The target is a DUF1905 domain-containing protein from Pseudomonadota.

Target sequence: MTHPAPEHWAIDAGDADVALLDVPPAEARARRFEIDVRFVVRCPDRLAEAWHALTVELDGKRHWQRRIPTSNPGQTDSLDYHCRVEVPAGAPLRIRALAQAHGARRLQLRIDAEEA

Starting minibinder: SEDEREFRRLAARASAGIATAEDMEQFRQYFRRLAAKNKRFIDIYFDARRRLKRKFYEEFPGMDEEDFNRYYGGQ

This is the structural model for those sequences.
Amino acid sequence: MTHPAPEHWAIDAGDADVALLDVPPAEARARRFEIDVRFVVRCPDRLAEAWHALTVELDGKRHWQRRIPTSNPGQTDSLDYHCRVEVPAGAPLRIRALAQAHGARRLQLRIDAEEA
Amino acid sequence: SEDEREFRRLAARASAGIATAEDMEQFRQYFRRLAAKNKRFIDIYFDARRRLKRKFYEEFPGMDEEDFNRYYGGQ
């Protein structure tokens, strides 16, 4: 017997504030995905009330959110999140990430979904 | 540079699943500096973290992201 190759879906939205990854259905099998979302900001040389936040939605529902003060003046800061999701045979998966920054500049917002 | 060399060494240790918590703290500090200069280090850092997470969950199947962050420090 052969097994299908593990899937890897990704979107790099660059400095956009929204990333949307639509994983198409697989008719013949349930799938398990490792989802990783990352958001990176560039910090100004002087930080004054800077913050950044990342929101992750799965299939239109708020799954996770965090907002932290931005630190590391003159360098970078980030937020990332990981979760595991079971997707039934015939079902798609939609992953949406929302990135917000105040007092810092967005550098990268990316979603990866790797089949386990 | 010496920072870039050390960063790539730590990325290799993380990707291989042998990074310690101290390695990952150092890796985070190098990443913060280097990513400010060149965005290519963002992908290297997070790809290595993803591989480390995968190996961590393979070895400890009942653990989650909160456990990973407790063990390695992080967000």

All structures and binding effects described here were predicted by computation, and none was measured.

## Step 1: F31→Y

The predicted grip of the F31→Y variant on the target loosened. In the starting design, F31 in helix 2 rested against target V40. Tyrosine only grazed target V40, T76 and S78, and binder Y57 lost its packing against target R84, although the binder's C-terminus gained contacts with target S78. The added hydroxyl may have been hard to accommodate without a hydrogen-bond partner. The starting design remained the baseline.

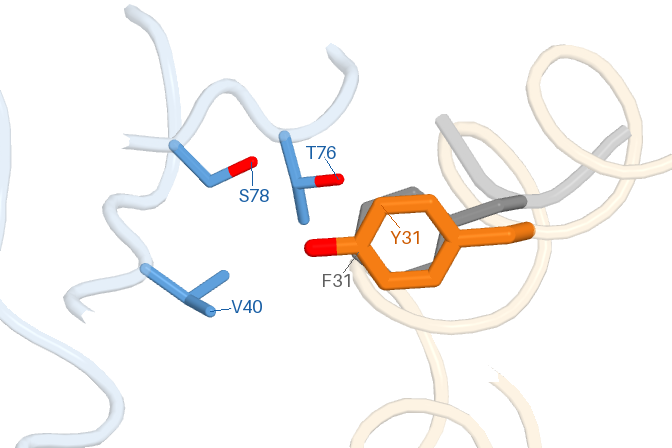
F31→Y, with the old side chain in gray, the new one in orange, and target V40, T76 and S78 in blue. Here and below, any dashes link polar atoms that lie close in one sampled model; the text follows the consensus of the predictions, so the two can differ.

## Step 2: F31→Q

The F31→Q variant's modelled grip was far looser than the baseline's. Glutamine found no lasting contact, and the binder shifted, losing a hydrogen bond and packing at target T76 as well as packing at target L107. A flexible, polar amide apparently could not do the phenyl ring's job of seating helix 2. F31 stayed.

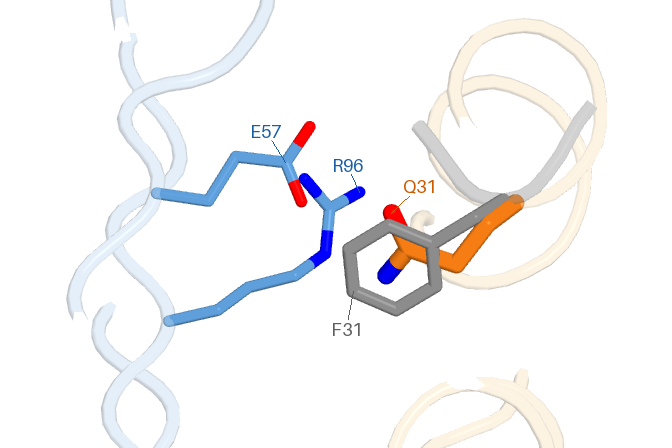
F31→Q near target E57 and R96, with the old binder laid onto the new pose.

## Step 3: D43→V and E65→L

When D43→V and E65→L were applied, contact with the target was predicted to weaken sharply. D43 in helix 3 had formed a salt bridge with target R38 and a hydrogen bond with target Q108. E65 in helix 4 had lain against target Y81 and H82, hydrogen-bonding to the latter's backbone. Aliphatic side chains cannot make those polar interactions. However, the variant could not be placed reliably on the target, so its contacts and each substitution's share of the loss were unknown. Both were dropped.

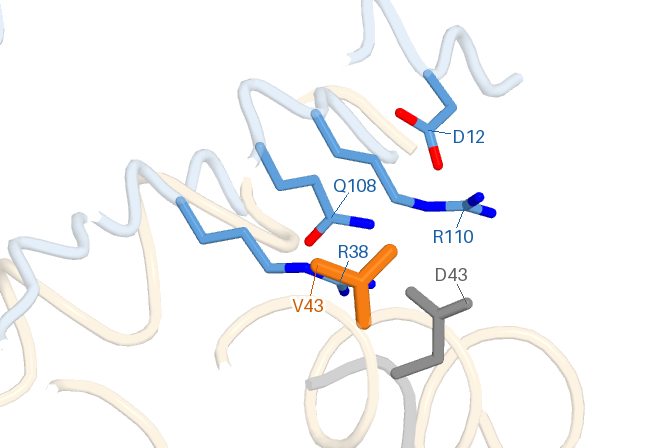
D43→V with target D12, R38, Q108 and R110, the variant laid onto the earlier design's pose.

## Step 4: R33→T

The computed grip of the R33→T variant neither tightened nor loosened appreciably. R33 in helix 2 had only brushed target Q75, whereas the shorter threonine settled against it. That small contact seemed to be worth little, and R33 was retained.

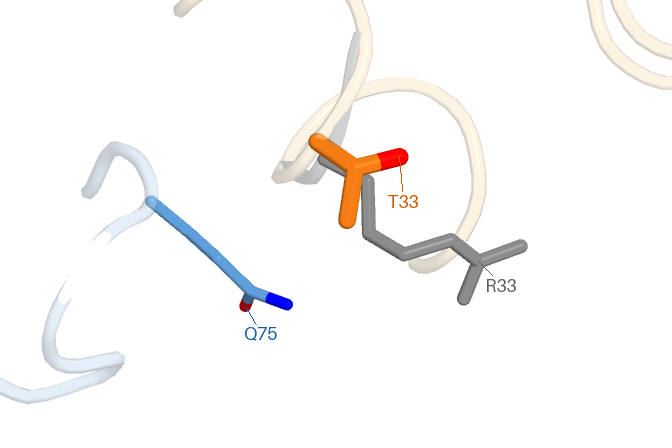
R33→T beside target Q75.

## Step 5: K39→I

The K39→I variant's predicted grip was about as tight as before. Lysine, early in helix 3, had just reached target L107, and isoleucine packed against it. Two branched hydrocarbon side chains are a reasonable chemical match, but this pairing brought no clear advantage and was not carried forward.

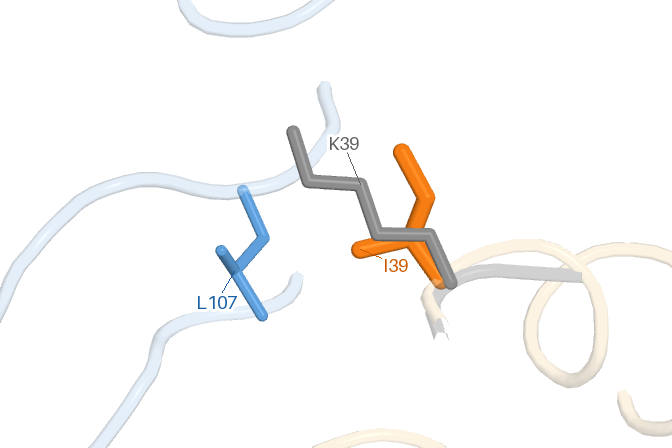
K39→I beside target L107.

## Step 6: R32→L and E65→Y

With R32→L and E65→Y applied, contact with the target was predicted to strengthen. E65 had placed a negative charge close to target D80. Tyrosine removed that pairing, hydrogen-bonded to both the side chain and backbone of D80, and lay against target D80, Y81 and H82. In helix 2, L32 gave up arginine's contact with target N72 but preserved the backbone hydrogen bonds to target T76. Binder K39 also came to rest on target L107.

Trading charge repulsion for aromatic packing was a plausible explanation, though neither substitution was tested alone. Both entered the new baseline.

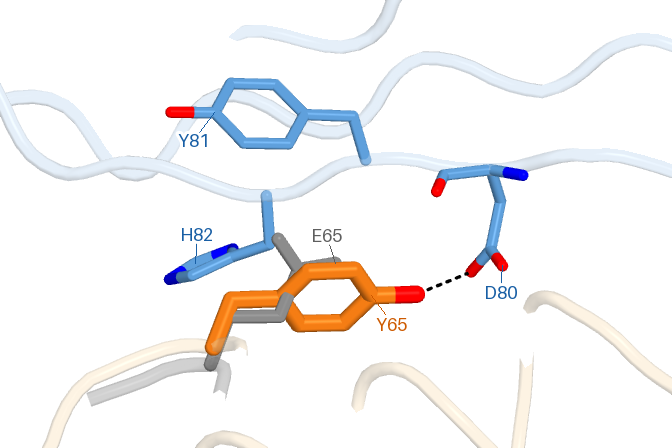
E65→Y with target D80, Y81 and H82.

## Step 7: K53→R

The modelled grip tightened with K53→R. Lysine in helix 3 had formed salt bridges with target D36 and D80. Arginine bridged target E34 and D36 instead, and added a hydrogen bond to target H82 while still packing against it. Its broad guanidinium group can donate hydrogen bonds in several directions, which probably suited this cluster of acceptors.

Elsewhere, binder F31 moved its packing from target V40 to S78, binder L32 met target D77, and binder Y57 gained a hydrogen bond to target H82. Binder D43 lost its hydrogen bond to target Q108 but also its proximity to the like-charged target D12. R53 joined L32 and Y65 in the baseline.

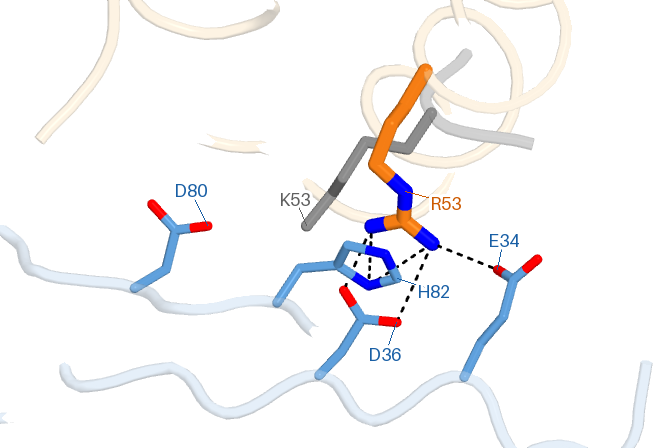
K53→R with target E34, D36, D80 and H82.

## Step 8: Q75→M

The Q75→M variant's expected grip was essentially no tighter or looser than before. The binder's last residue lay against target I68 as either glutamine or methionine. M75 also made a backbone-to-backbone hydrogen bond with target D80, but a contact at a potentially mobile chain end may contribute little. The binder kept its glutamine.

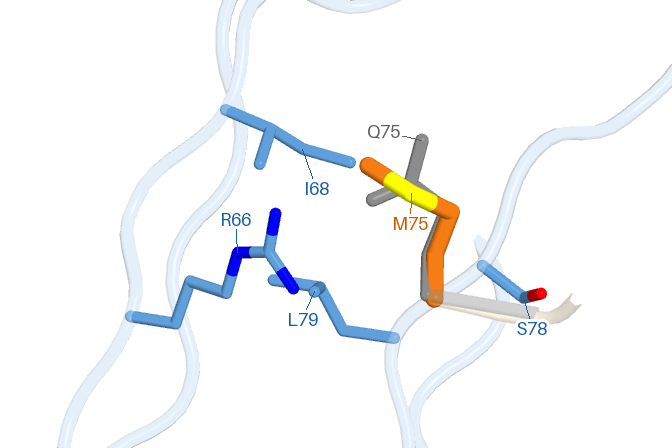
Binder Q75→M with target R66, I68, S78 and L79.

## Step 9: A36→K and M63→I

When A36→K and M63→I were applied, predicted binding persisted roughly unchanged. A36 in helix 2 had touched target Q75, while the longer lysine reached target R42 and hydrogen-bonded to the backbone of target G74. Binder loop residue 63 held target R84 through a backbone hydrogen bond, which survived the side-chain swap. The pair offered no net benefit and was left out.

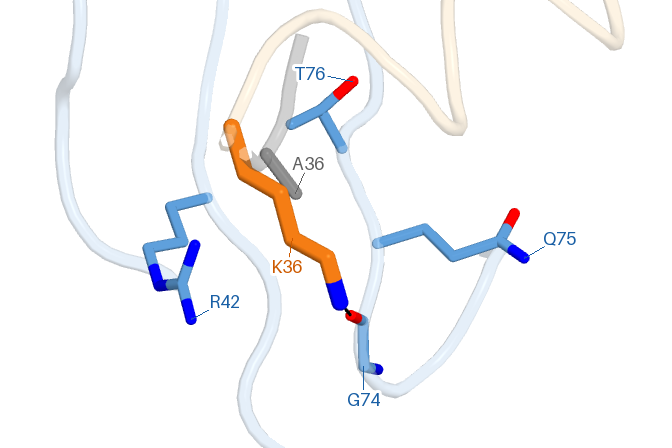
A36→K with target R42, G74, Q75 and T76.

## Step 10: F46→Y

The computed grip of the F46→Y variant held about steady. Either ring at this helix 3 position packed against target R38 and D80, and binder R50 gained a salt bridge with target E114. Unlike position 31, this site tolerated a hydroxyl, perhaps because its neighbours were charged. The baseline kept F46.

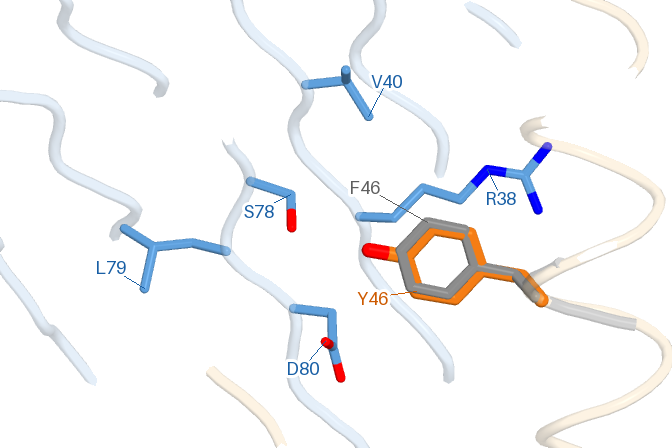
F46→Y with target R38, V40, S78, L79 and D80.

## Step 11: L32→K and Y57→F

The predicted grip of the variant with L32→K and Y57→F was looser than before. K32 retained the backbone hydrogen bonds to target T76 but packed against T76 in place of target D77, and binder F31 lost contact with target S78. In helix 3, F57 still lay against target H82 and R84 but lacked the hydroxyl to hydrogen-bond with H82. Either change could have caused the decline, and neither was kept.

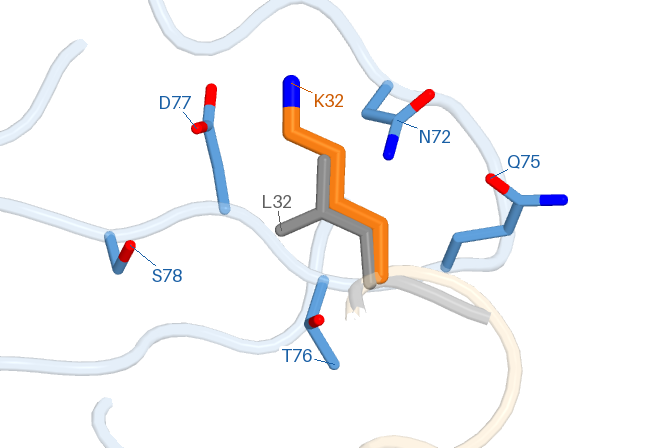
L32→K with target N72, Q75, T76, D77 and S78.

## Step 12: L32→F and Y57→R

With L32→F and Y57→R applied, contact was expected to remain about as strong. F32 spread across target N72, T76 and D77, and binder F31 regained target V40. R57 kept a hydrogen bond to target H82 and formed a salt bridge with target E34, but it also put positive charge beside target R84, which lost its hydrogen bond to the backbone of binder M63. Gains and costs may have cancelled. The baseline stood.

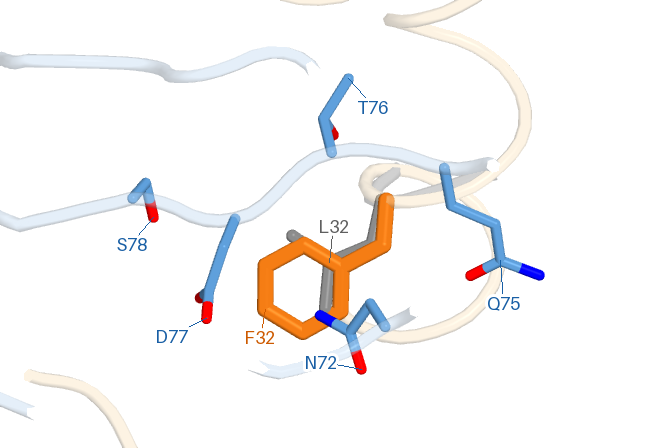
L32→F with target N72, Q75, T76, D77 and S78.

## Step 13: Y57→Q

The modelled grip of the Y57→Q variant neither tightened nor loosened to any clear degree. Glutamine replaced tyrosine's contacts with target H82 and R84 with a hydrogen bond to R84. Binder R53 lost its salt bridge to target D36 and its hydrogen bond to target H82, and binder M63 let go of target R84. The contacts did not explain why these losses cost so little, but the result suggested that a ring at 57 was dispensable. Y57 nevertheless stayed in the baseline.

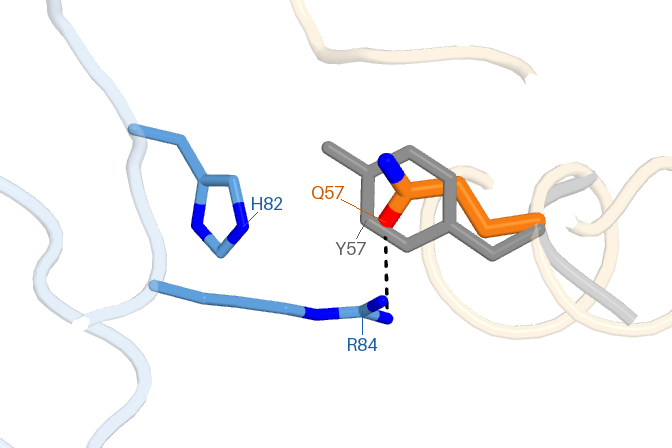
Y57→Q with target H82 and R84.

## Step 14: Y57→D and D64→P

The variant carrying Y57→D and D64→P had a looser predicted grip than the baseline. D57 formed a salt bridge with target R84 but gave up tyrosine's contacts with target H82. In the binder's loop, D64 had grazed R84, whereas P64 made no consistent contact, and neighbouring M63 lost its backbone hydrogen bond. That bond had also disappeared in steps 12 and 13 without a clear penalty, so it was unlikely to be the whole cause. Aspartate's short reach or proline's backbone constraint may have mattered. Both were discarded.

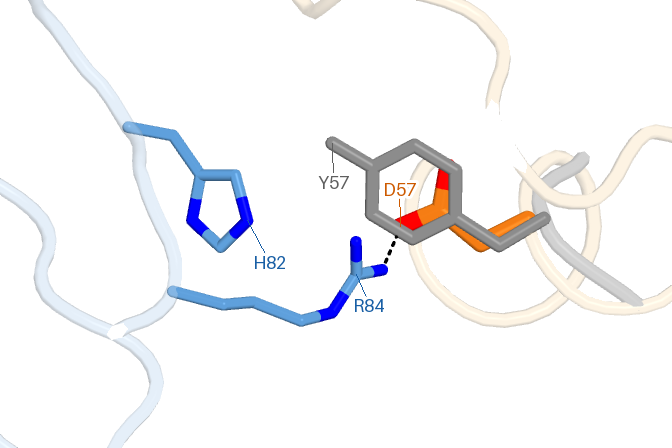
Y57→D with target H82 and R84.

## Step 15: L32→N and Y65→F

When L32→N and Y65→F were applied, computed binding stayed about level. N32 preserved the backbone hydrogen bonds to target T76 and added a further hydrogen bond and packing there. F65 lost the hydrogen bond to target D80 but still covered target D80, Y81 and H82. This hinted that the ring mattered more than its hydroxyl, although N32 could have offset a loss. The baseline was unchanged.

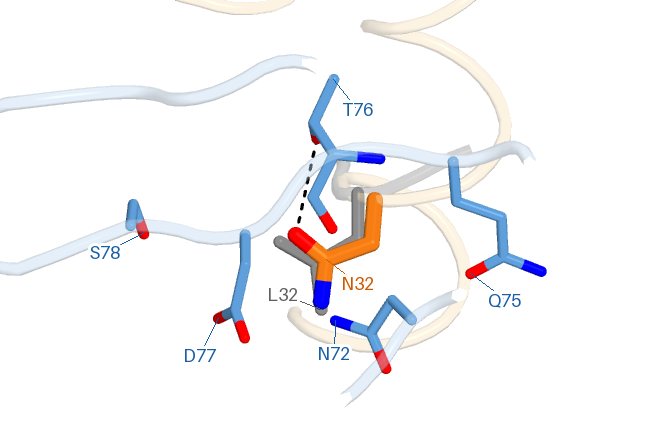
L32→N with target N72, Q75, T76, D77 and S78.

## Step 16: L32→K and Y65→L

The predicted grip loosened greatly with L32→K and Y65→L. K32 maintained the backbone bonds to target T76 and touched target N72, but L65 reached only target H82, losing target D80 and Y81. Binder F31 also left target S78, and binder Q75 left target I68. The drop was larger than in step 11, which shared L32→K. That pointed toward leucine being a poor replacement for a flat ring at 65, without isolating its effect. Neither substitution was retained.

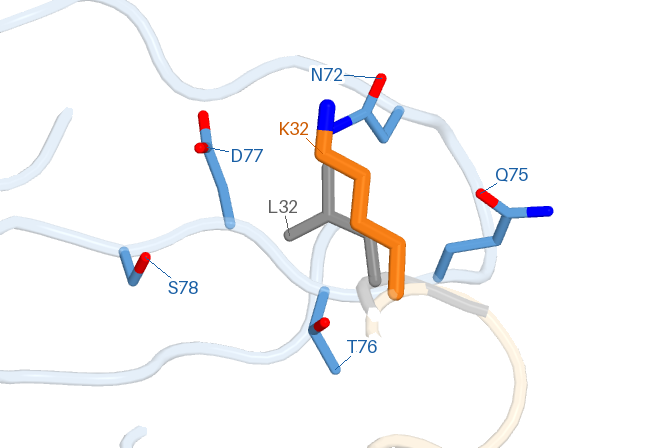
L32→K with target N72, Q75, T76, D77 and S78.

## Step 17: F31→L and Y57→I

The modelled grip of the variant with F31→L and Y57→I was much looser than before. L31 only skimmed target T76, and I57 had no stable partner. Binder R53 and R54 both lost their salt bridges to target E34, while binder R50 came close to the like-charged target R38. Replacing both rings with smaller aliphatic groups seemed to unsettle the wider interface, though their separate effects were unknown. The pair was dropped.

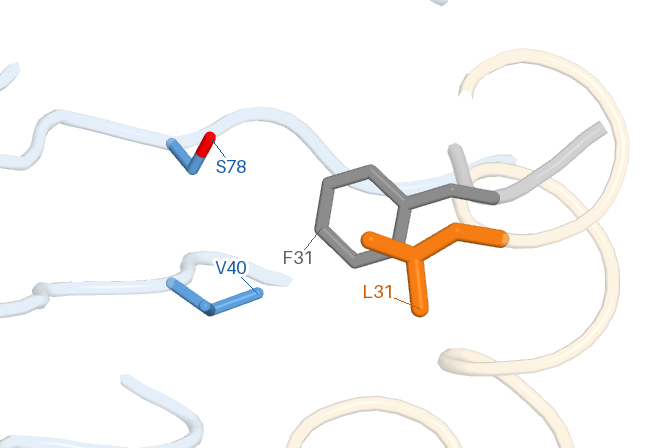
F31→L with target V40 and S78.

## The resulting design

The best design overall was the step 7 baseline, carrying R32→L, K53→R and E65→Y. Its predicted binding was far better than the starting design's.

Final sequence: SEDEREFRRLAARASAGIATAEDMEQFRQYFLRLAAKNKRFIDIYFDARRRLRRKFYEEFPGMDYEDFNRYYGGQ

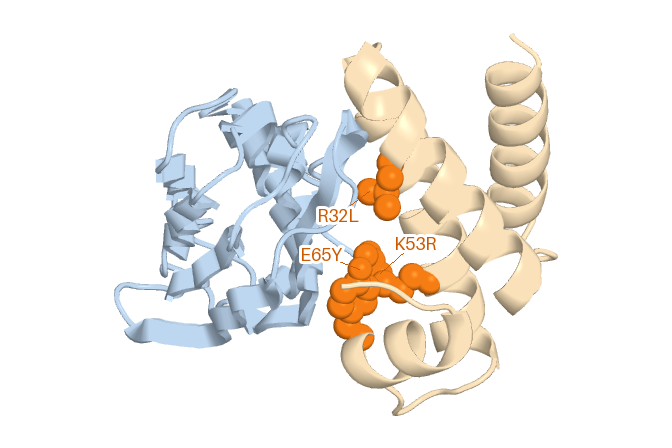
The final complex, with the target in pale blue, the binder in pale orange, and the side chains from R32→L, K53→R and E65→Y as orange spheres.

## What this target wants from a binder

The predictions favored an aromatic ring at binder position 65, lying across target D80, Y81 and H82, and arginine at 53, engaging target E34, D36 and H82. K53→R was the only improvement traced to a single substitution. At binder position 31, near target V40 and S78, phenylalanine did best, and even tyrosine was worse.

Binder I42, D43 and F46 supported the modelled interface around target R38, while binder R54 paired with target E34 and E114. Position 32 held target T76 through its backbone and accepted varied side chains. At 57, tyrosine and glutamine performed similarly, as did arginine alongside F32. The substitutions tried at binder positions 33, 36, 39, 46, 63 and 75 brought no clear predicted gain.

The predictions argued most clearly against replacing F31 or putting leucine at 65, though the latter was only tested in pairs. K32, V43, P64 and F, D or I at 57 also appeared only in pairs with weaker predicted binding, so they warranted caution without being individually to blame.